Researcher: How does a binder grip a helical surface where greasy side chains lie beside exposed backbone that needs hydrogen-bond partners? That is the problem posed by this site on the bacteriocin immunity protein from Lactobacillus acetotolerans.

The target sequence is: MKKNTDKQLLNDINLALKDNINDKERAVLTDAKQRLEKKKYALRIRRDIELELRPMAVSGKLTKSVGKIYLKIINGEYNDGGIFSGMLNAPGNDMW

The starting nanobody is: EVQLVESGGGLVQAGGSLRLSCVASGISLKGTIVAWYRQPPGNERDWVATILGGLPYYADSVKGRFTVSRDNAKNTLYLQMNSLEPEDTATYYCWDFQERIWGQGTLVTVSS

A model of the two together, with the target as the first chain:
Amino acid sequence: MKKNTDKQLLNDINLALKDNINDKERAVLTDAKQRLEKKKYALRIRRDIELELRPMAVSGKLTKSVGKIYLKIINGEYNDGGIFSGMLNAPGNDMW
Amino acid sequence: EVQLVESGGGLVQAGGSLRLSCVASGISLKGTIVAWYRQPPGNERDWVATILGGLPYYADSVKGRFTVSRDNAKNTLYLQMNSLEPEDTATYYCWDFQERIWGQGTLVTVSS
Repeated sequence: MKKNTDKQLLNDINLALKDNINDKERAVLTDAKQRLEKKKYALRIRRDIELELRPMAVSGKLTKSVGKIYLKIINGEYNDGGIFSGMLNAPGNDMW
Repeated sequence: EVQLVESGGGLVQAGGSLRLSCVASGISLKGTIVAWYRQPPGNERDWVATILGGLPYYADSVKGRFTVSRDNAKNTLYLQMNSLEPEDTATYYCWDFQERIWGQGTLVTVSS
């Protein structure tokens, strides 16, 4: 059974790939899409997206649609809610 | 309506210090990426510093002299600028990644 959050990430990626995004963004998202479609481990995929896009996020160079995915990743919005607690906020604590 | 308002700019001698503030309303700075940029007179806007995932990042030209920080309770981004140089003269802007909105800017002039 696929997790709802994995399907949401894939949907968001598919929408962003339809936009006019730069080559690095497209390469990162295309790799992530293929891995999600092969049901690879989504936590690792999200971490890899974050690591590859971080330099552009820091300097404000992400396109809007890719930037939204990036923000959702760092805010834990694709997390499964408990099973992979390394990405969850502790109750009452700021994630950032 | 989302607003970012910078303050704290002014005239300062080389070697001096200033602390800039950027107060946000209509958006929480927690949960977004916030940054300082600067535009020297007659030049393009340059990236200065960013808070991302609670960690600070700096342009090479300001490392060791500038410190970016965020006070979530006051919804305010700060830039502590030490050891100021004439090359730091610029209008300083804060920027929010989520809404992609700039503040009005605050002018910093560093005299030699």

Modeller: Both the structures and the binding verdicts here come from computation, with nothing measured. Numbering runs sequentially along each chain, not by an antibody scheme. The target offers hydrophobic A57, V58, Y70, L71 and I74 on helices, with G60, L62 and T63 in a loop. The nanobody meets them with its CDR loops and framework. Each trial is compared with the parent, the best design so far.

Researcher: What does L55G do? This CDR2 leucine has no lasting contact with the target.

Modeller: It is predicted to weaken binding. Glycine makes no steady contact either, so contacts don't explain the loss. The extra flexibility may unsettle CDR2.

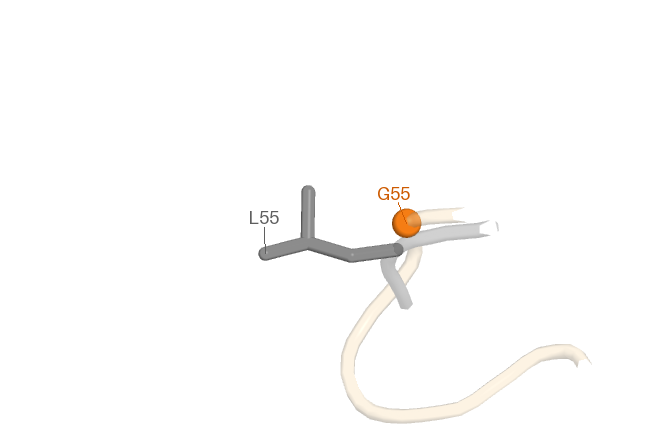
L55G is shown with the old side chain gray and the new orange; target residues, blue in these close-ups, are too distant to appear. The close-ups each come from a single predicted structure, whose polar contacts are dashed; a bond that most other predictions lack is treated as absent in the text.

Researcher: And L52P/F97Y? L52 in CDR2 lies against target A57, V58 and Y70, and F97 in CDR3 against target L62, G67 and L71.

Modeller: The pair is predicted to impair binding severely, and no reliable pose emerges. Proline could distort CDR2, or tyrosine could bury a hydroxyl among greasy groups; the two can't be separated.

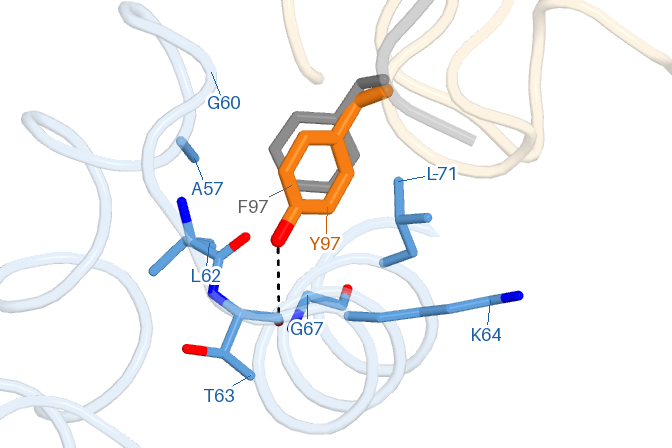
F97Y is shown with target residues including A57, L62, G67 and L71.

Researcher: What about L52F/Y57F? L52 covers target A57, V58 and Y70, while CDR2's Y57 rests on target V58.

Modeller: These swaps are predicted to weaken binding greatly, leaving the nanobody's placement uncertain. A ring may be too bulky at 52, though the lost hydroxyl at 57 could also matter.

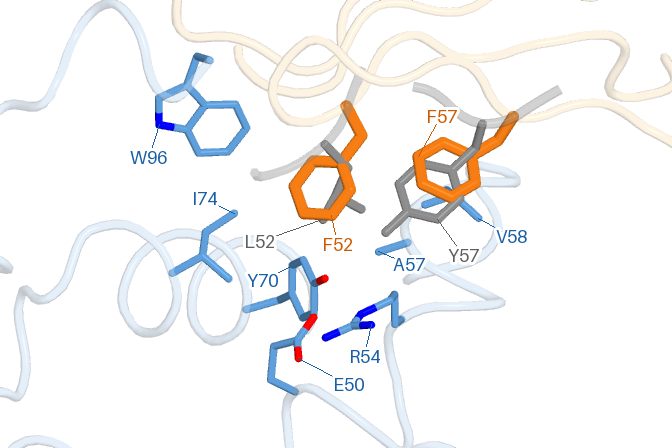
L52F/Y57F is shown near target R54, A57, V58 and Y70.

Researcher: Take I33F/R100H. I33 in CDR1 touches target Y70 and L71. R100 in CDR3 hydrogen-bonds to the target's L62 backbone and leans on its K64.

Modeller: Together they are predicted to impair binding badly. Without a trustworthy pose, crowding by the phenylalanine is only a guess.

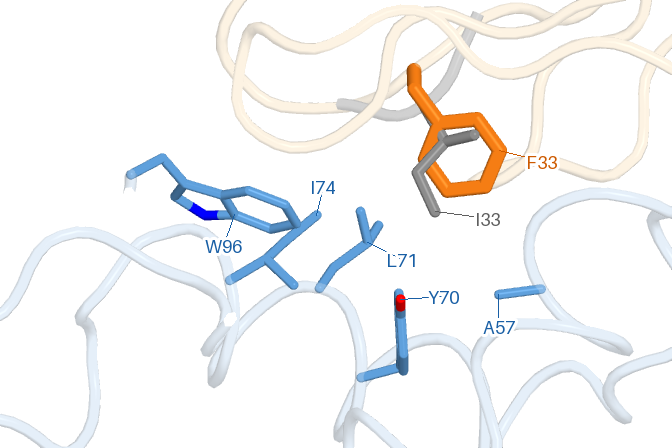
I33F is shown beside target Y70, L71 and I74.

Researcher: How does I33V fare, at that same contact with target Y70 and L71?

Modeller: It is predicted to weaken binding. Valine only grazes target A57, L71 and I74. Being one carbon smaller, it probably leaves this hydrophobic patch underfilled.

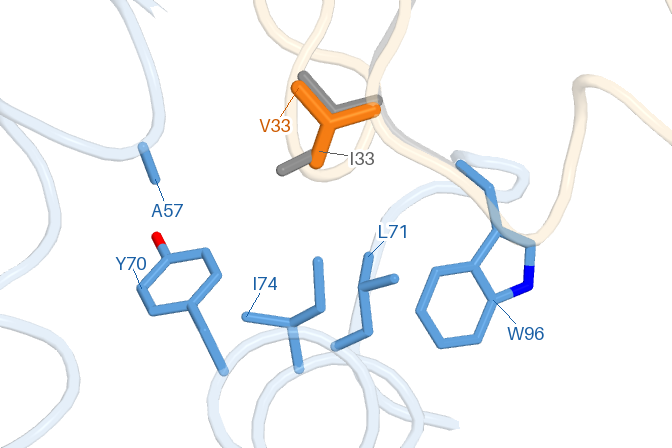
I33V is shown among target A57, Y70, L71 and I74.

Researcher: K30E reverses a charge in CDR1, where the lysine brushes target D94 and M95. What follows?

Modeller: Predicted binding stays about the same. Glutamate finds no regular partner, which suggests the lysine's nearness to the target's aspartate contributes little.

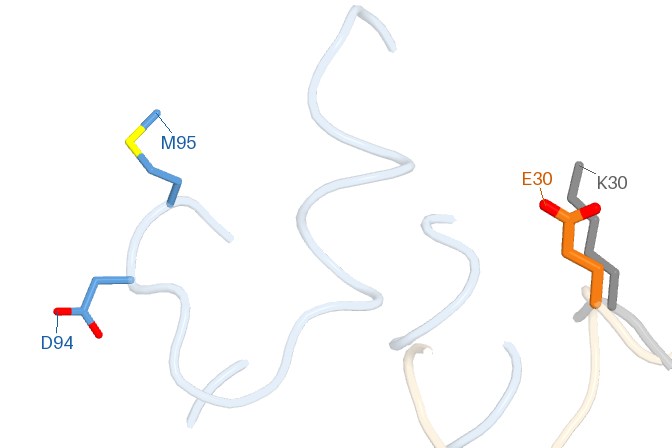
K30E is shown near target D94 and M95.

Researcher: What of T50G/F97P? T50 in CDR2 touches target V58 and hydrogen-bonds to its backbone; F97 covers target L62, G67 and L71.

Modeller: The combination is predicted to impair binding. Glycine loses contact, proline only skims target A57 and G60, and the pose shifts. Framework Y37 moves its backbone bond from target S59 to V58, binder Q98 gains contacts with target K64 and G67, and binder L52 leaves target A57 and Y70. The rearrangement apparently fails to replace what the original side chains supply.

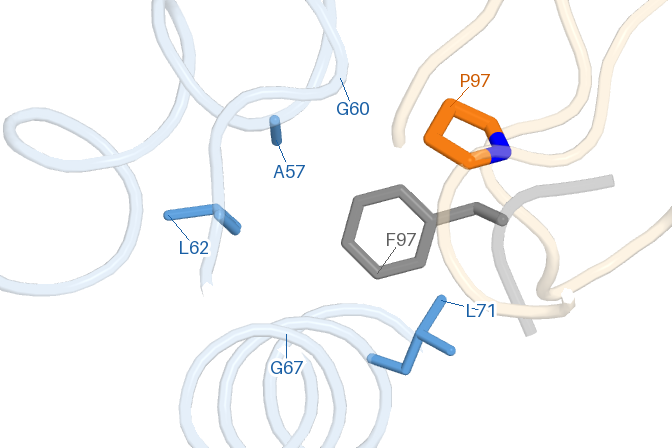
F97P is shown with target A57, G60, L62, G67 and L71.

Researcher: And G54W/R100H? G54 in CDR2 has no steady partner, while R100 holds the target's L62 backbone and K64.

Modeller: Binding is predicted to change little. Tryptophan reaches target A90 and M95, and framework N72 bonds to the target's W96 backbone. Histidine keeps target K64 but loses the backbone bond, and binder L52 loses target A57. Gains and losses may cancel. Histidine's tolerance here also casts suspicion on the phenylalanine in I33F/R100H.

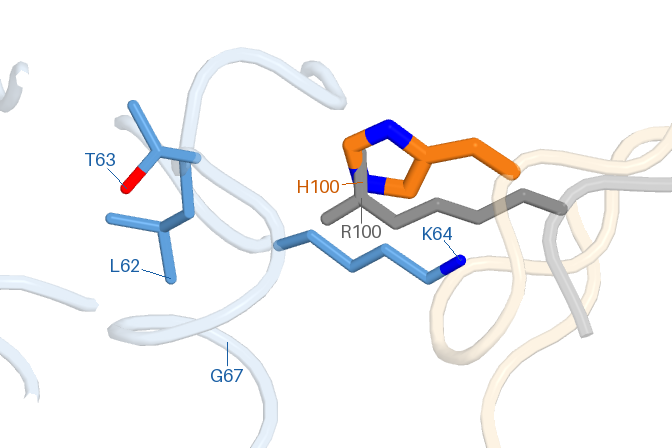
R100H is shown beside target L62, T63 and K64.

Researcher: What happens with G31N? This CDR1 glycine hydrogen-bonds through its backbone to target N75.

Modeller: The prediction is essentially unchanged. Asparagine keeps that bond, presumably because it needs no particular side chain.

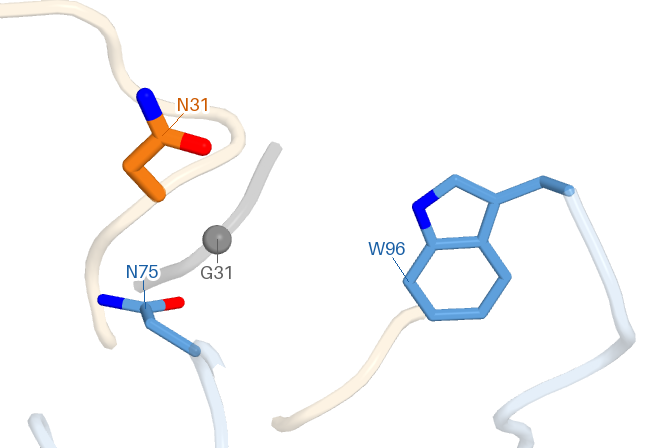
G31N is shown near target N75 and W96.

Researcher: And K30D, replacing the lysine that skims target D94 and M95?

Modeller: No real change in binding is predicted. Like glutamate, aspartate makes no lasting contact, so charge here seems unimportant.

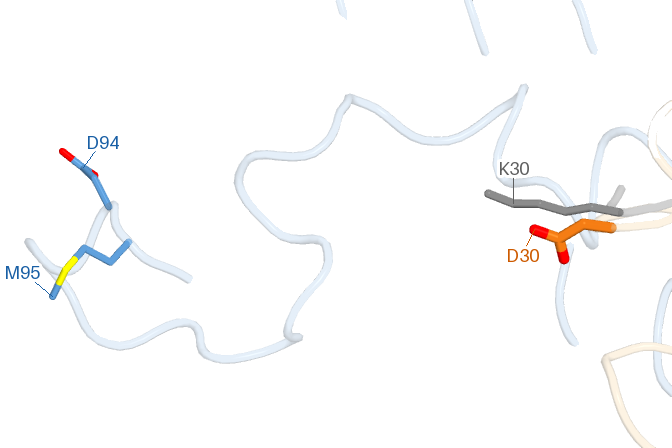
K30D is shown with target D94 and M95.

Researcher: Consider K30H/T32W. K30 grazes target D94 and M95, and CDR1's T32 grazes target L71 and W96.

Modeller: This is predicted to weaken binding sharply, with no dependable pose. Since position 30 accepts other swaps, the bulky tryptophan is the likelier cause, but neither swap appears alone.

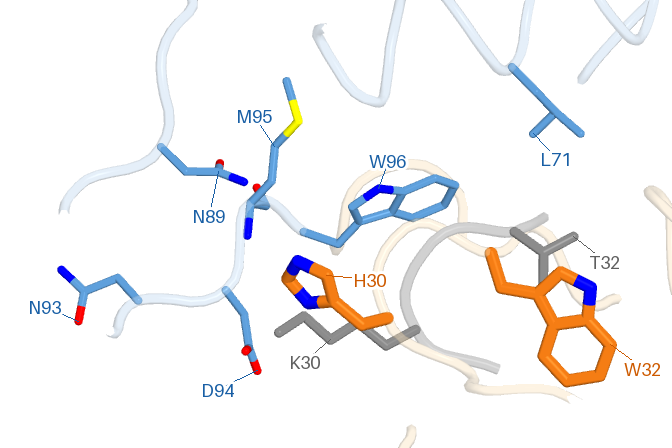
K30H/T32W is laid onto the parent's pose near target L71, D94, M95 and W96.

Researcher: What does L52I/G54N do? L52 sits against target A57, V58 and Y70, and G54 has no regular contact.

Modeller: It is predicted to strengthen binding and becomes the parent. Isoleucine concentrates on target V58, asparagine brushes target G92, and binder Y57 now also meets target R54. Branching closer to the backbone may settle CDR2 differently, but neither swap can take the credit alone.

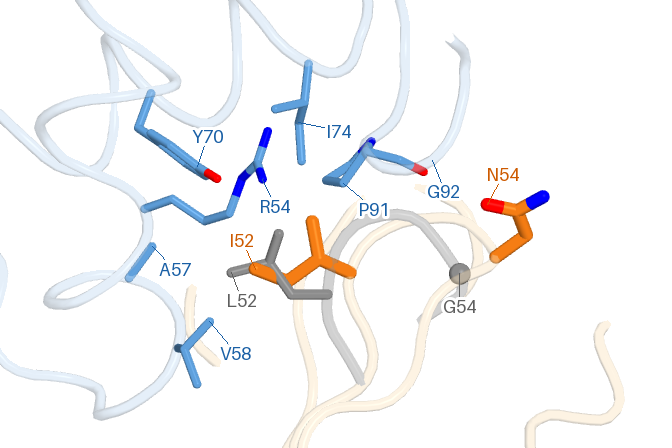
L52I/G54N is shown with target residues including R54, V58, Y70 and G92.

Researcher: On that parent, what about T50S/Y57F? T50 touches target V58 and bonds to its backbone; Y57 lies on target R54 and V58.

Modeller: The pair is predicted to impair binding. Serine keeps the hydrogen bond but loses the packing, while phenylalanine keeps tyrosine's contacts. Binder I52 gains target Y70, but framework W47 loses its bond to the target's V58 backbone. Threonine's methyl may help organize this cluster, though the missing tyrosine hydroxyl could contribute.

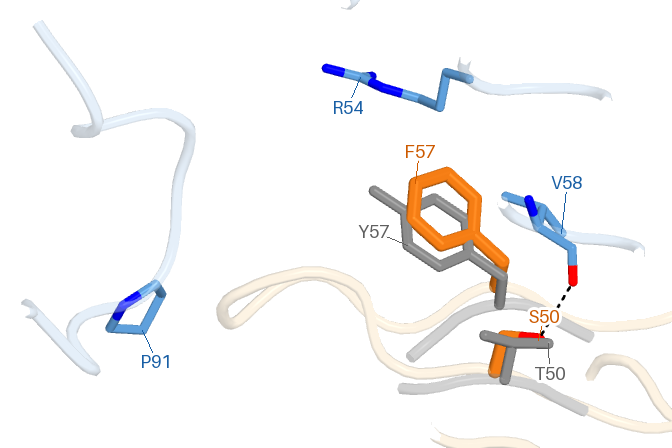
T50S/Y57F is shown near target R54, V58 and P91.

Researcher: And T50K, at the same threonine against target V58?

Modeller: That swap is predicted to weaken binding greatly. Lysine still bonds to the target's V58 backbone, but binder W47 and Y37 lose their backbone bonds, and binder I33 loses its contact with target I74. A long, charged chain probably disrupts a space suited to something compact.

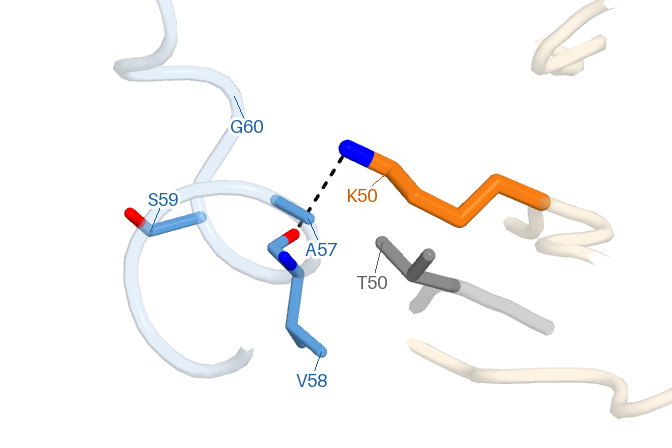
T50K is shown beside target A57, V58, S59 and G60.

Researcher: How about I52L/Q98L? I52 rests on target V58, and CDR3's Q98 on target L71.

Modeller: These are predicted to impair binding. Leucine 52 spreads over target A57, V58, Y70 and P91, and leucine 98 retains target L71. However, binder Y57 loses target R54, and binder F97 loses target A57. Broader contact at one position may cost its neighbours their fit. That is consistent with a preference for isoleucine at 52, though Q98L clouds the comparison.

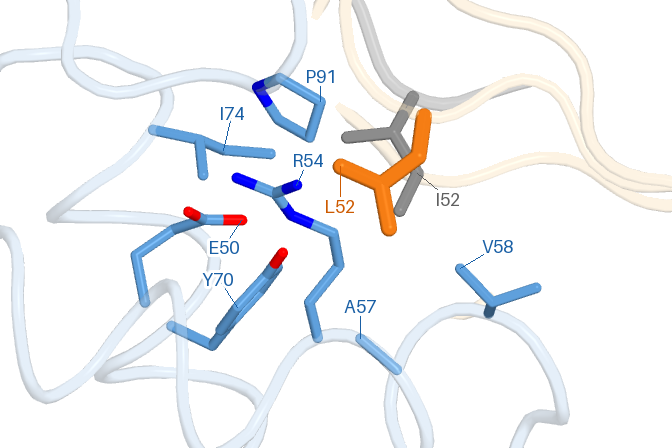
I52L is shown among target R54, A57, V58, Y70 and P91.

Researcher: What does Y57M do to the tyrosine lying on target R54 and V58?

Modeller: It is predicted to weaken binding substantially. Methionine touches the same residues, yet binder W47 and T50 both lose their bonds to the target's V58 backbone. Binder Y37 picks one up there, and binder I52 slides from target V58 to I74. The rigid ring may hold this whole cluster in register.

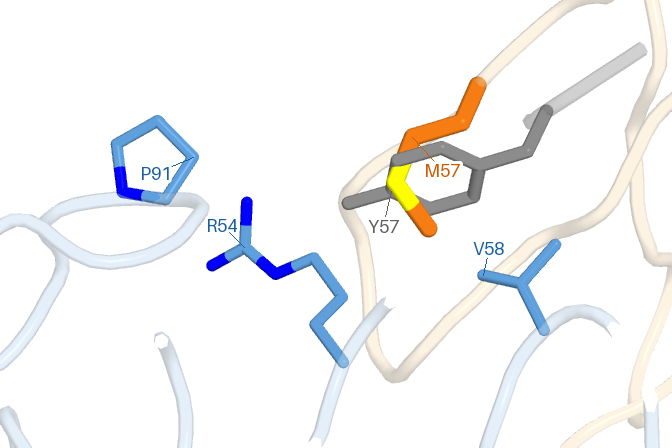
Y57M is shown with target R54, V58 and P91.

Researcher: And R100E, where arginine bonds to the target's L62 backbone and lies along its K64?

Modeller: Predicted binding is about level with the parent's. Glutamate only brushes target K64, with no salt bridge evident despite the opposite charges. Binder I52 gains target Y70, while binder I33, F97 and Q98 lose some packing. The arginine's hydrogen bond appears dispensable.

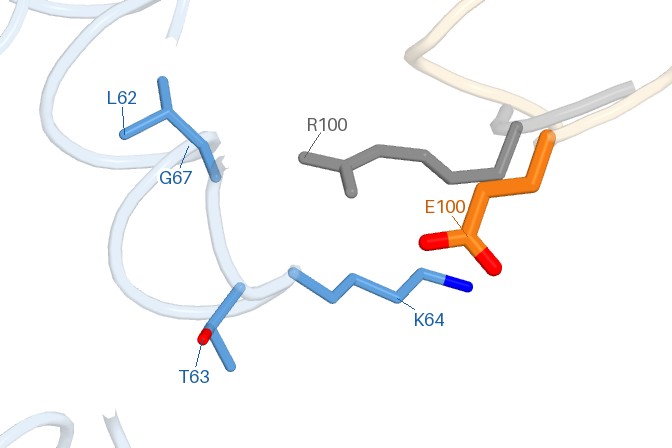
R100E is shown beside target L62, T63 and K64.

Researcher: What about F97M? In the parent, the ring touches target A57, L62, G67 and L71.

Modeller: The swap is predicted to improve binding, and it is carried forward. Methionine keeps target A57, L62 and L71 and gives up G67. The contacts alone don't explain the gain, but a flexible hydrophobic chain may fit between these residues more comfortably than a flat ring.

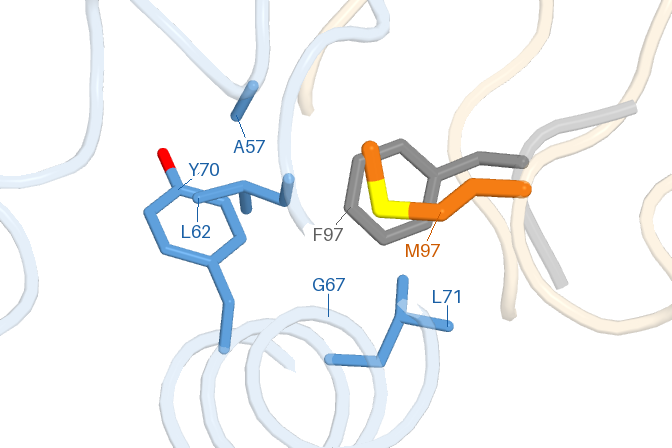
F97M is shown among target A57, L62, G67, Y70 and L71.

Researcher: Which design comes out best overall?

Modeller: The one carrying L52I/G54N/F97M. It is predicted to bind far more strongly than the start, with a confidently modelled interface.

Its sequence is: EVQLVESGGGLVQAGGSLRLSCVASGISLKGTIVAWYRQPPGNERDWVATIIGNLPYYADSVKGRFTVSRDNAKNTLYLQMNSLEPEDTATYYCWDMQERIWGQGTLVTVSS

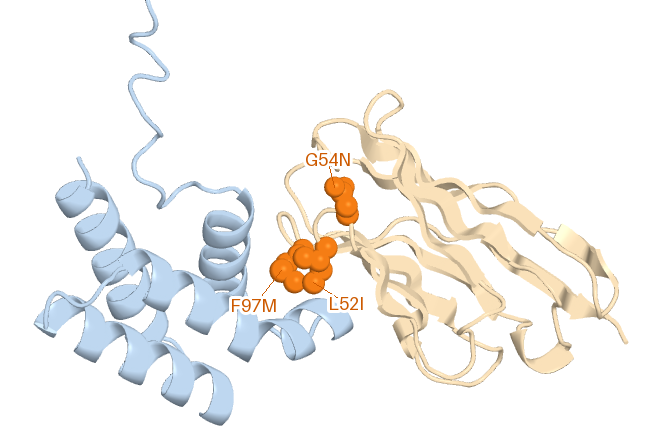
The final complex shows the target in pale blue, the binder in pale orange and the changed side chains as orange spheres.

Researcher: So what does this target want from a binder?

Modeller: The predictions favor a close fit around target V58, with binder W47 and T50 bonding to its backbone and binder Y37 to that of target S59. On the binder, they favor compact threonine at 50, tyrosine at 57, and isoleucine at 52 paired with asparagine at 54. Over the hydrophobic patch around target L71, they favor isoleucine at binder position 33 and methionine at 97, with binder Q98 alongside and W95 against target G60.

Binder positions 30, 31 and 100 tolerate the single swaps tried, with no predicted gain. The swaps to avoid are lysine at 50, methionine at 57, valine at 33 and glycine at 55. Large rings at 32, 33 or 52 and proline at 52 or 97 also look risky, though that evidence comes only from paired swaps.